Interviewer: The target is a bacterial protein annotated as RNA signal recognition particle.

Target sequence: MSYVNGFVAAVPSANREKFKEHADIAAAIFKENGALSVVECWGNDVPDGKVTSFPMAVKLKADETVVLGWLIWPDKATSDAAMEKMMADPRMQPDVNPMPFDGQRMIFGGFDIIVKA

Starting binder: MTDSDVLVLINEQLVKLFRSGAERITFRDVYKKLKKDNGVTDKKRARRIIRKNDEWIAYMLRLVGLQVTISLSDDKYSDEDIVIELN

This is the structural model for those sequences.
Amino acid sequence: MSYVNGFVAAVPSANREKFKEHADIAAAIFKENGALSVVECWGNDVPDGKVTSFPMAVKLKADETVVLGWLIWPDKATSDAAMEKMMADPRMQPDVNPMPFDGQRMIFGGFDIIVKA
Amino acid sequence: MTDSDVLVLINEQLVKLFRSGAERITFRDVYKKLKKDNGVTDKKRARRIIRKNDEWIAYMLRLVGLQVTISLSDDKYSDEDIVIELN
Repeated sequence: MSYVNGFVAAVPSANREKFKEHADIAAAIFKENGALSVVECWGNDVPDGKVTSFPMAVKLKADETVVLGWLIWPDKATSDAAMEKMMADPRMQPDVNPMPFDGQRMIFGGFDIIVKA
Repeated sequence: MTDSDVLVLINEQLVKLFRSGAERITFRDVYKKLKKDNGVTDKKRARRIIRKNDEWIAYMLRLVGLQVTISLSDDKYSDEDIVIELN
């Protein structure tokens, strides 16, 4: 059934517009390559936590905002193929689409949908 | 060939090497492949591109399921000034 990639990133708060520009290009490529939905959200009310939290997961700095996003695919194979194409797409190269955040602190994974309402 | 073209080739060679069973890749390893398979003959340029874009390389590899650590050092004479290892 449907497959999801989820990600959390730490983005400098001053870079909200630059991040949107980067993400819009990436979203277009994901959609062209079979993504059913691409959603990226700028943190609004994200608790700091004591045991765990979104900020802790990405080692968020004082001048950064948490971004949560997800991609919905028909299946994992479609996602895998799209990621391969993403790596080679000229529009995703750093001189064309700079990454306005620390990519090493981004967490990323794949998930099966087990509940859909 | 642009720097972006070379960067794509770097990522492709890294994916091939890791998927063939490598767990630790040095600059020497990836450059040999770039030279042999892709005709990349400017060694200093290839090194500079990797060093400038290490976070980007790690990001792209993560999307294809390869989580790596990229270690950069100043030992430019050993071709082990760049080491890329599976986590």

Designer: All the structures and effects discussed here are computed predictions, untested by experiment.

Interviewer: The first mutant changes the binder's S to N at position 4 and D to L at position 54. S4 hydrogen-bonds to target D95 and rests against Q93, while D54 grazes target Q104. What happens?

Designer: Predicted affinity is about the same, so the starting binder remains our template, the best design so far. N4 keeps both contacts, plausibly because it is also small and polar. L54 finds no steady partner.

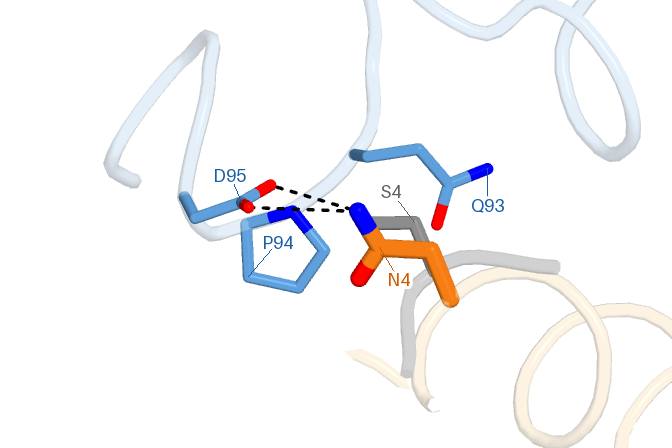
S to N at position 4 near target Q93, P94 and D95, with the old side chain gray, the new one orange and target residues blue. Only one of the repeated predictions is pictured each time, with dashes for its possible hydrogen bonds; only those that persist from model to model count as bonds in the text.

Interviewer: What about R to K at position 19 and E to K at position 55? R19 forms a salt bridge with target E84, and E55 touches target Q104 near the similarly charged D102.

Designer: The prediction is level, and the template stays. K19 loses the bridge, while K55 meets target D102. Relieving repulsion may offset the lost attraction.

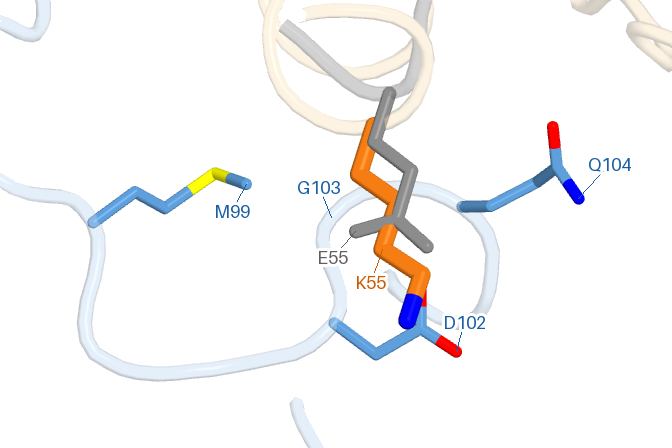
E to K at position 55, near target D102 and Q104.

Interviewer: And N to S at position 11 with L to A at position 63? N11 touches target M87, and L63 lies against target M83 and F108.

Designer: Neither is kept, as computed affinity hardly moves. S11 still reaches target M87, and A63 keeps only M83. New contacts elsewhere, including a hydrogen bond from binder D54 to target Q104, may compensate.

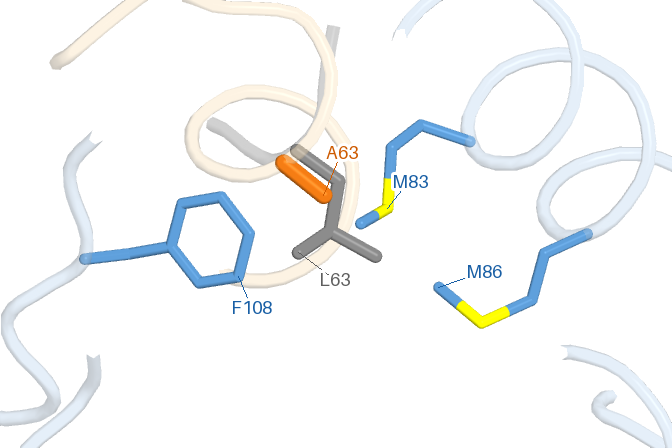
L to A at position 63, near target M83, M86 and F108.

Interviewer: Binder W56 spreads over target M92, Q93, P94 and M99. How does W to H at position 56 fare?

Designer: Predicted affinity increases, and this becomes the template. H56 keeps only target P94, but binder Y59 and M60 both gain contact with target M92. The smaller ring may let its neighbors settle against that methionine.

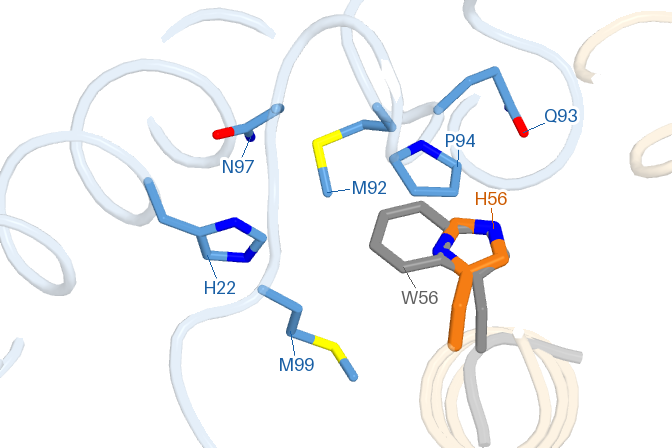
W to H at position 56, near target M92, Q93, P94 and M99.

Interviewer: Next come D to E at position 54, A to F at position 58 and V to I at position 64. D54 hydrogen-bonds to target Q104, which A58 also touches, and V64 meets target M83 and E84.

Designer: Together they are computed to be neutral, leaving the template unchanged. F58 lies against target Q104, while E54 and I64 only skim the surface. The extra bulk seems to add little.

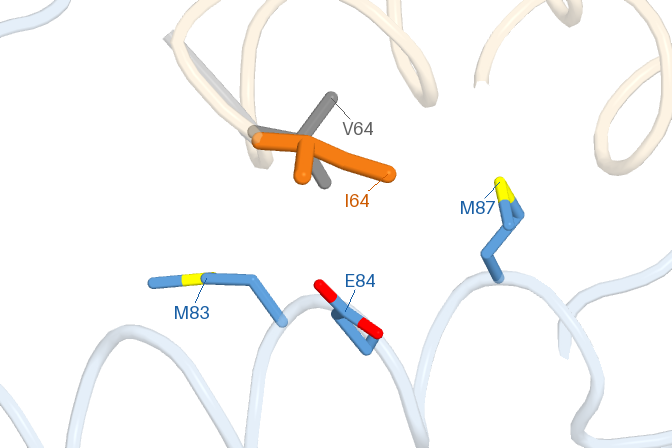
V to I at position 64, near target M83, E84 and M87.

Interviewer: What of E to R at position 12 and I to K at position 70? E12 brushes target M87 and A88, and the backbone of I70, in a strand, hydrogen-bonds to target Q104.

Designer: Little change in affinity is expected, and neither carries forward. R12 stays at the margin, which may explain the tolerated charge reversal. K70 touches target Q104 without the backbone bond.

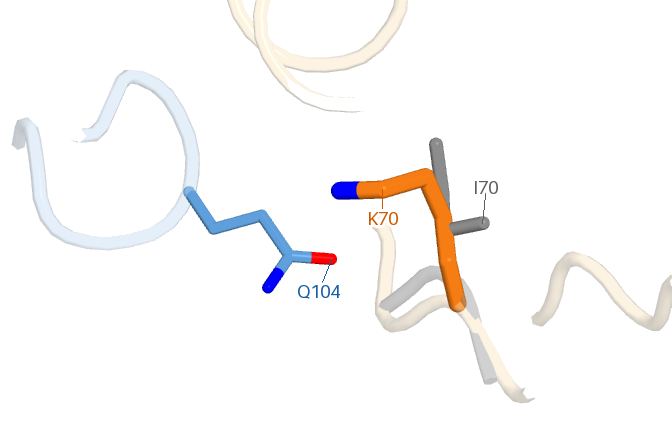
I to K at position 70, near target Q104.

Interviewer: Consider E to R at position 55, A to Y at position 58 and M to E at position 60. E55 sits against target D102, A58 against Q104, and M60 against M87 and M92.

Designer: Predicted affinity decreases sharply, so the template stands. R55 gains a salt bridge to target D102, and Y58 touches target G103 and Q104, but E60 and binder Y59 lose target M92. Burying a charge among methionines is the likeliest cost, though that mutation is not isolated.

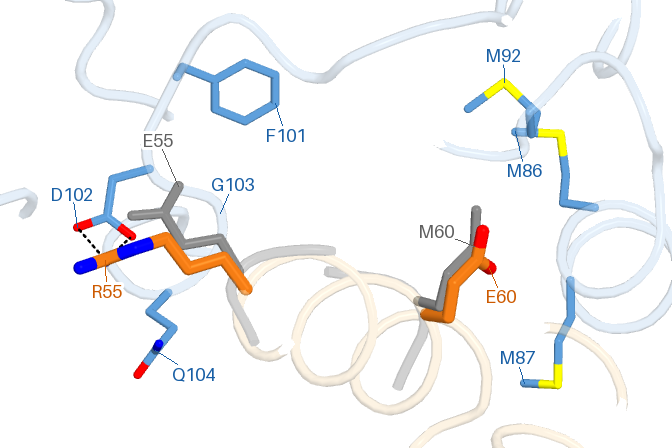
E to R at position 55 and M to E at position 60, near target M87, M92 and D102.

Interviewer: How about A to D at position 58 with Y to F at position 59? A58 touches target Q104, and Y59 sits among target M92, M99 and M106.

Designer: The pair comes out ahead in the prediction and joins the template. F59 contacts target M99, G103 and M106, while D58 only grazes target Q104. A ring without a hydroxyl may better suit this greasy patch, although either mutation could contribute.

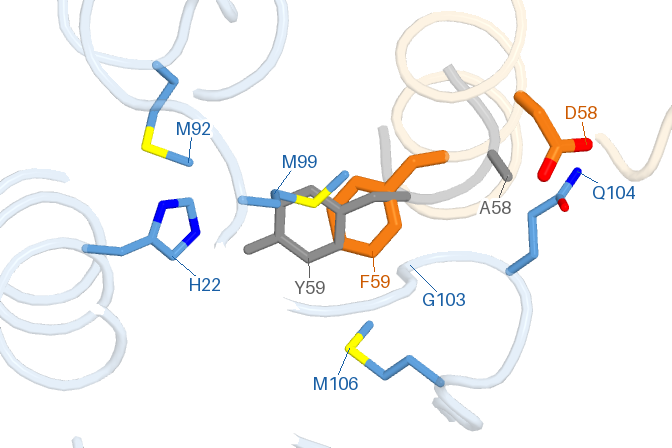
Y to F at position 59 and A to D at position 58, near target M99, Q104 and M106.

Interviewer: Now take S to K at position 4, M to Y at position 60 and L to Y at position 63. S4 contacts target Q93 and D95, M60 touches target M87, and L63 meets target F108.

Designer: This is computed to be strongly unfavorable and is dropped. The binder cannot be placed reliably, so its new contacts are unknown. Two tyrosines might crowd the interface, but that is conjecture.

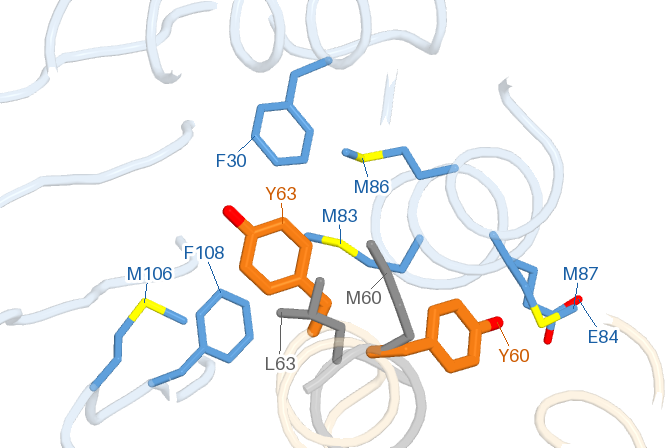
L to Y at position 63 and M to Y at position 60, near target M83, M87 and F108.

Interviewer: What follows from F to Y at position 59 and T to D at position 69? F59 touches target M99, G103 and M106, while T69 has no steady partner.

Designer: They are expected to hurt, and the template holds. Y59 loses target G103, and D69 makes no lasting contact. That fits a preference for phenylalanine at 59 without proving it.

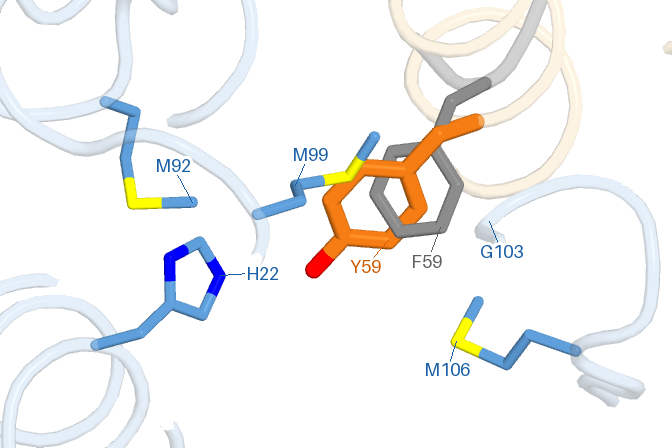
F to Y at position 59, near target M99, G103 and M106.

Interviewer: Another mutant combines D to A at position 58, T to D at position 69 and I to V at position 70. D58 skims target Q104, and the other two have no steady contact in this template.

Designer: The combination is computed to be favorable, and all three enter the template. Target Q104 now rests against binder A58, brushes D69, and hydrogen-bonds to binder D54 and the V70 backbone. Binder F59 also trades target G103 for M92. A closer fit around Q104 may explain the gain, but no single mutation can claim it.

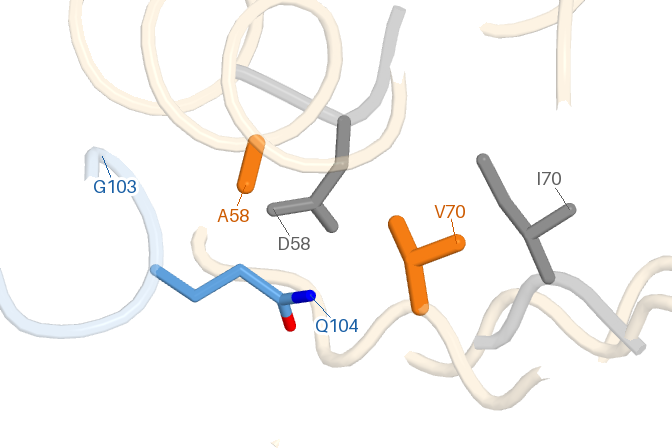
D to A at position 58 and I to V at position 70, near target G103 and Q104.

Interviewer: What about V to I at position 15, K to R at position 33 and H to W at position 56? V15 touches target M87, K33 has no steady partner, and H56 rests on target P94.

Designer: This mutant comes out behind in the prediction and is set aside. I15 and R33 behave like their predecessors. W56 adds contact with target Q93 and a hydrogen bond to the M92 backbone, yet binder F59 loses target M92 and binder V8 loses target Q93. Again, tryptophan seems to gain contacts at its neighbors' expense.

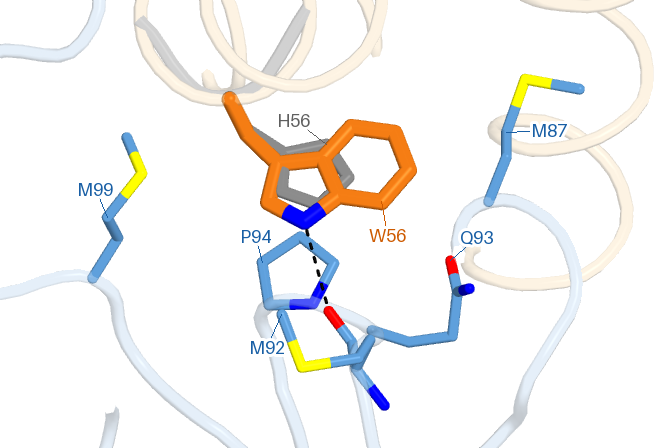
H to W at position 56, near target M92, Q93 and P94.

Interviewer: Next are L to D at position 7, E to F at position 12 and L to F at position 63. L7 lies on target P94, E12 grazes target M87 and A88, and L63 meets target M83 and F108.

Designer: They are expected to hurt badly, so none is kept. F12 settles onto target M87 and A88, and F63 adds target F30, M86 and M106. However, D7 puts a charge against the nonpolar target P94, and binder D54 and M60 lose their links to target Q104 and M92, respectively. Either the charge or the bulk could be responsible.

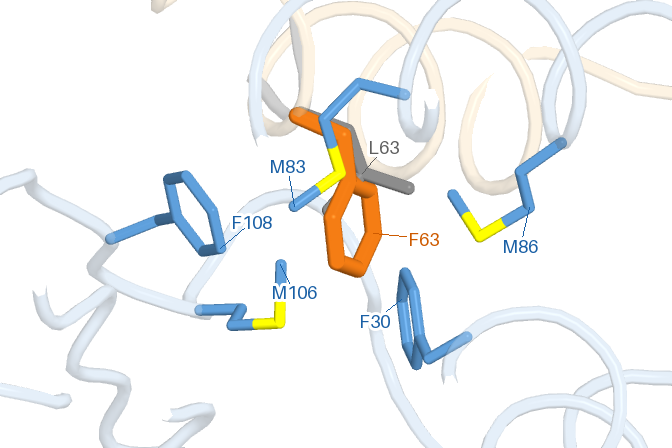
L to F at position 63, near target F30, M83, M86, M106 and F108.

Interviewer: And R to N at position 19 with A to Y at position 58? R19 has its salt bridge to target E84, and A58 touches target Q104.

Designer: Predicted affinity decreases, leaving the template in place. N19 loses the bridge. Y58 still touches target Q104, but binder D54 no longer bonds to it. Both losses may matter, though earlier mutants tolerate a missing bridge or a ring at 58.

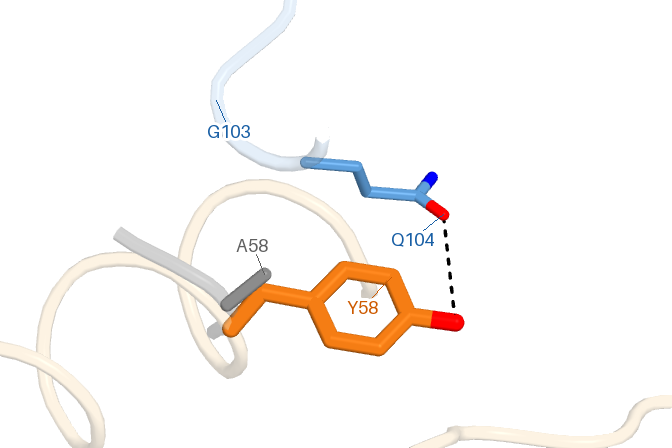
A to Y at position 58, near target G103 and Q104.

Interviewer: Binder F59 now contacts target M92, M99, F101 and M106. What does F to V at position 59 do?

Designer: It comes out about even in the prediction, so F59 stays. V59 touches target M99, G103 and M106, while binder M60 loses target M86 and M92. A nonpolar side chain apparently suffices without a ring, though the contacts do not explain why the losses cost so little.

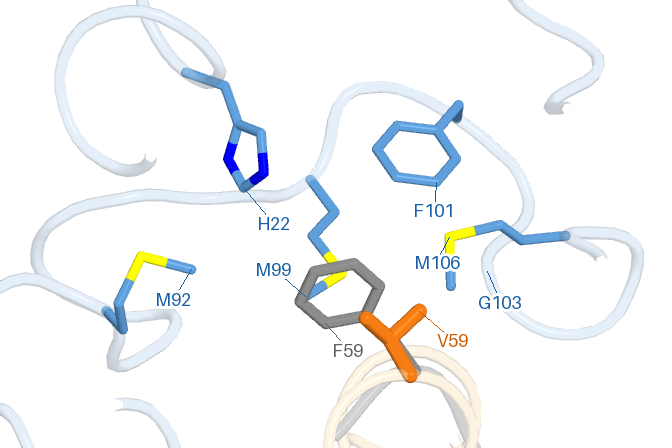
F to V at position 59, near target M92, M99, F101 and M106.

Interviewer: What about M to V at position 60 and R to V at position 62? M60 touches target M86, M87 and M92, while R62 lies along target Q104 and M106 and hydrogen-bonds to their backbones.

Designer: The pair is computed to be unfavorable and is not adopted. V60 reaches only target M87, and V62 touches target F108 without those hydrogen bonds. Valine probably lacks the reach needed at one or both positions.

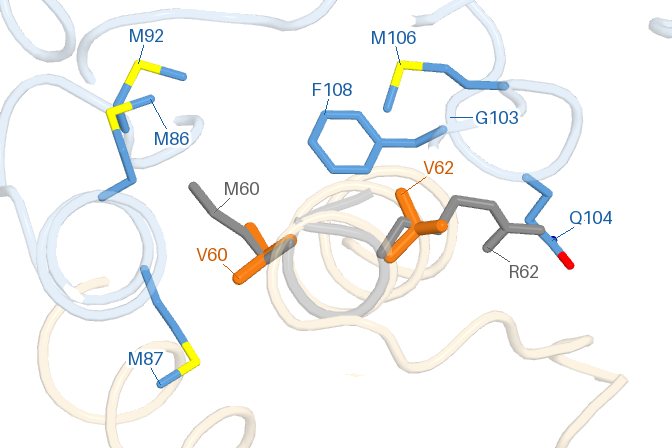
R to V at position 62 and M to V at position 60, near target M87, M92, Q104, M106 and F108.

Interviewer: Which design is best overall?

Designer: The template carrying H56, F59, D69 and V70, with alanine restored at 58, comes out far ahead of the start in the prediction.

Its sequence is: MTDSDVLVLINEQLVKLFRSGAERITFRDVYKKLKKDNGVTDKKRARRIIRKNDEHIAFMLRLVGLQVDVSLSDDKYSDEDIVIELN

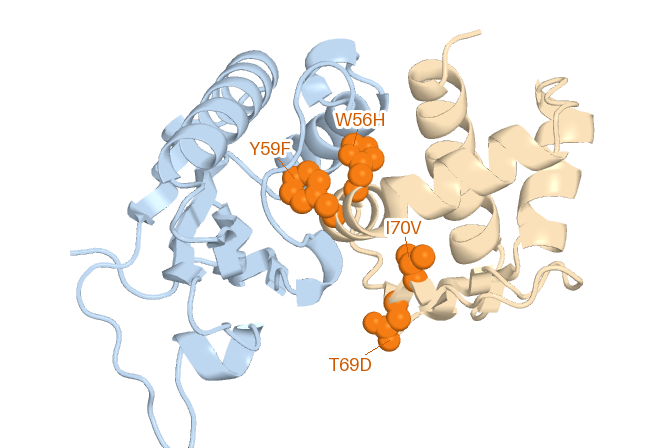
The whole final complex, with the target pale blue, the binder pale orange and side chains that differ from the start as orange spheres.

Interviewer: What does this target want from a binder?

Designer: The predictions favor nonpolar side chains on its methionine-rich surface, supplied by the binder's third helix: phenylalanine or valine at 59, methionine at 60, and moderately sized residues at 63 and 64. Histidine is favored over tryptophan at 56, the only gain traced to a single mutation. On the binder's first helix, L7 covers target P94 and V15 meets target M87.

Around that core, the best model surrounds target Q104 with binder D54, A58 and the V70 backbone. Binder R62 bonds to the target backbone, S4 to target D95, and R19 to target E84.

The warnings come from combined mutations and are less certain. The predictions favor avoiding acidic residues at 7 and 60, large rings at 60 and 63, and shortening 60 and 62 together. Extra contacts alone do not ensure higher predicted affinity.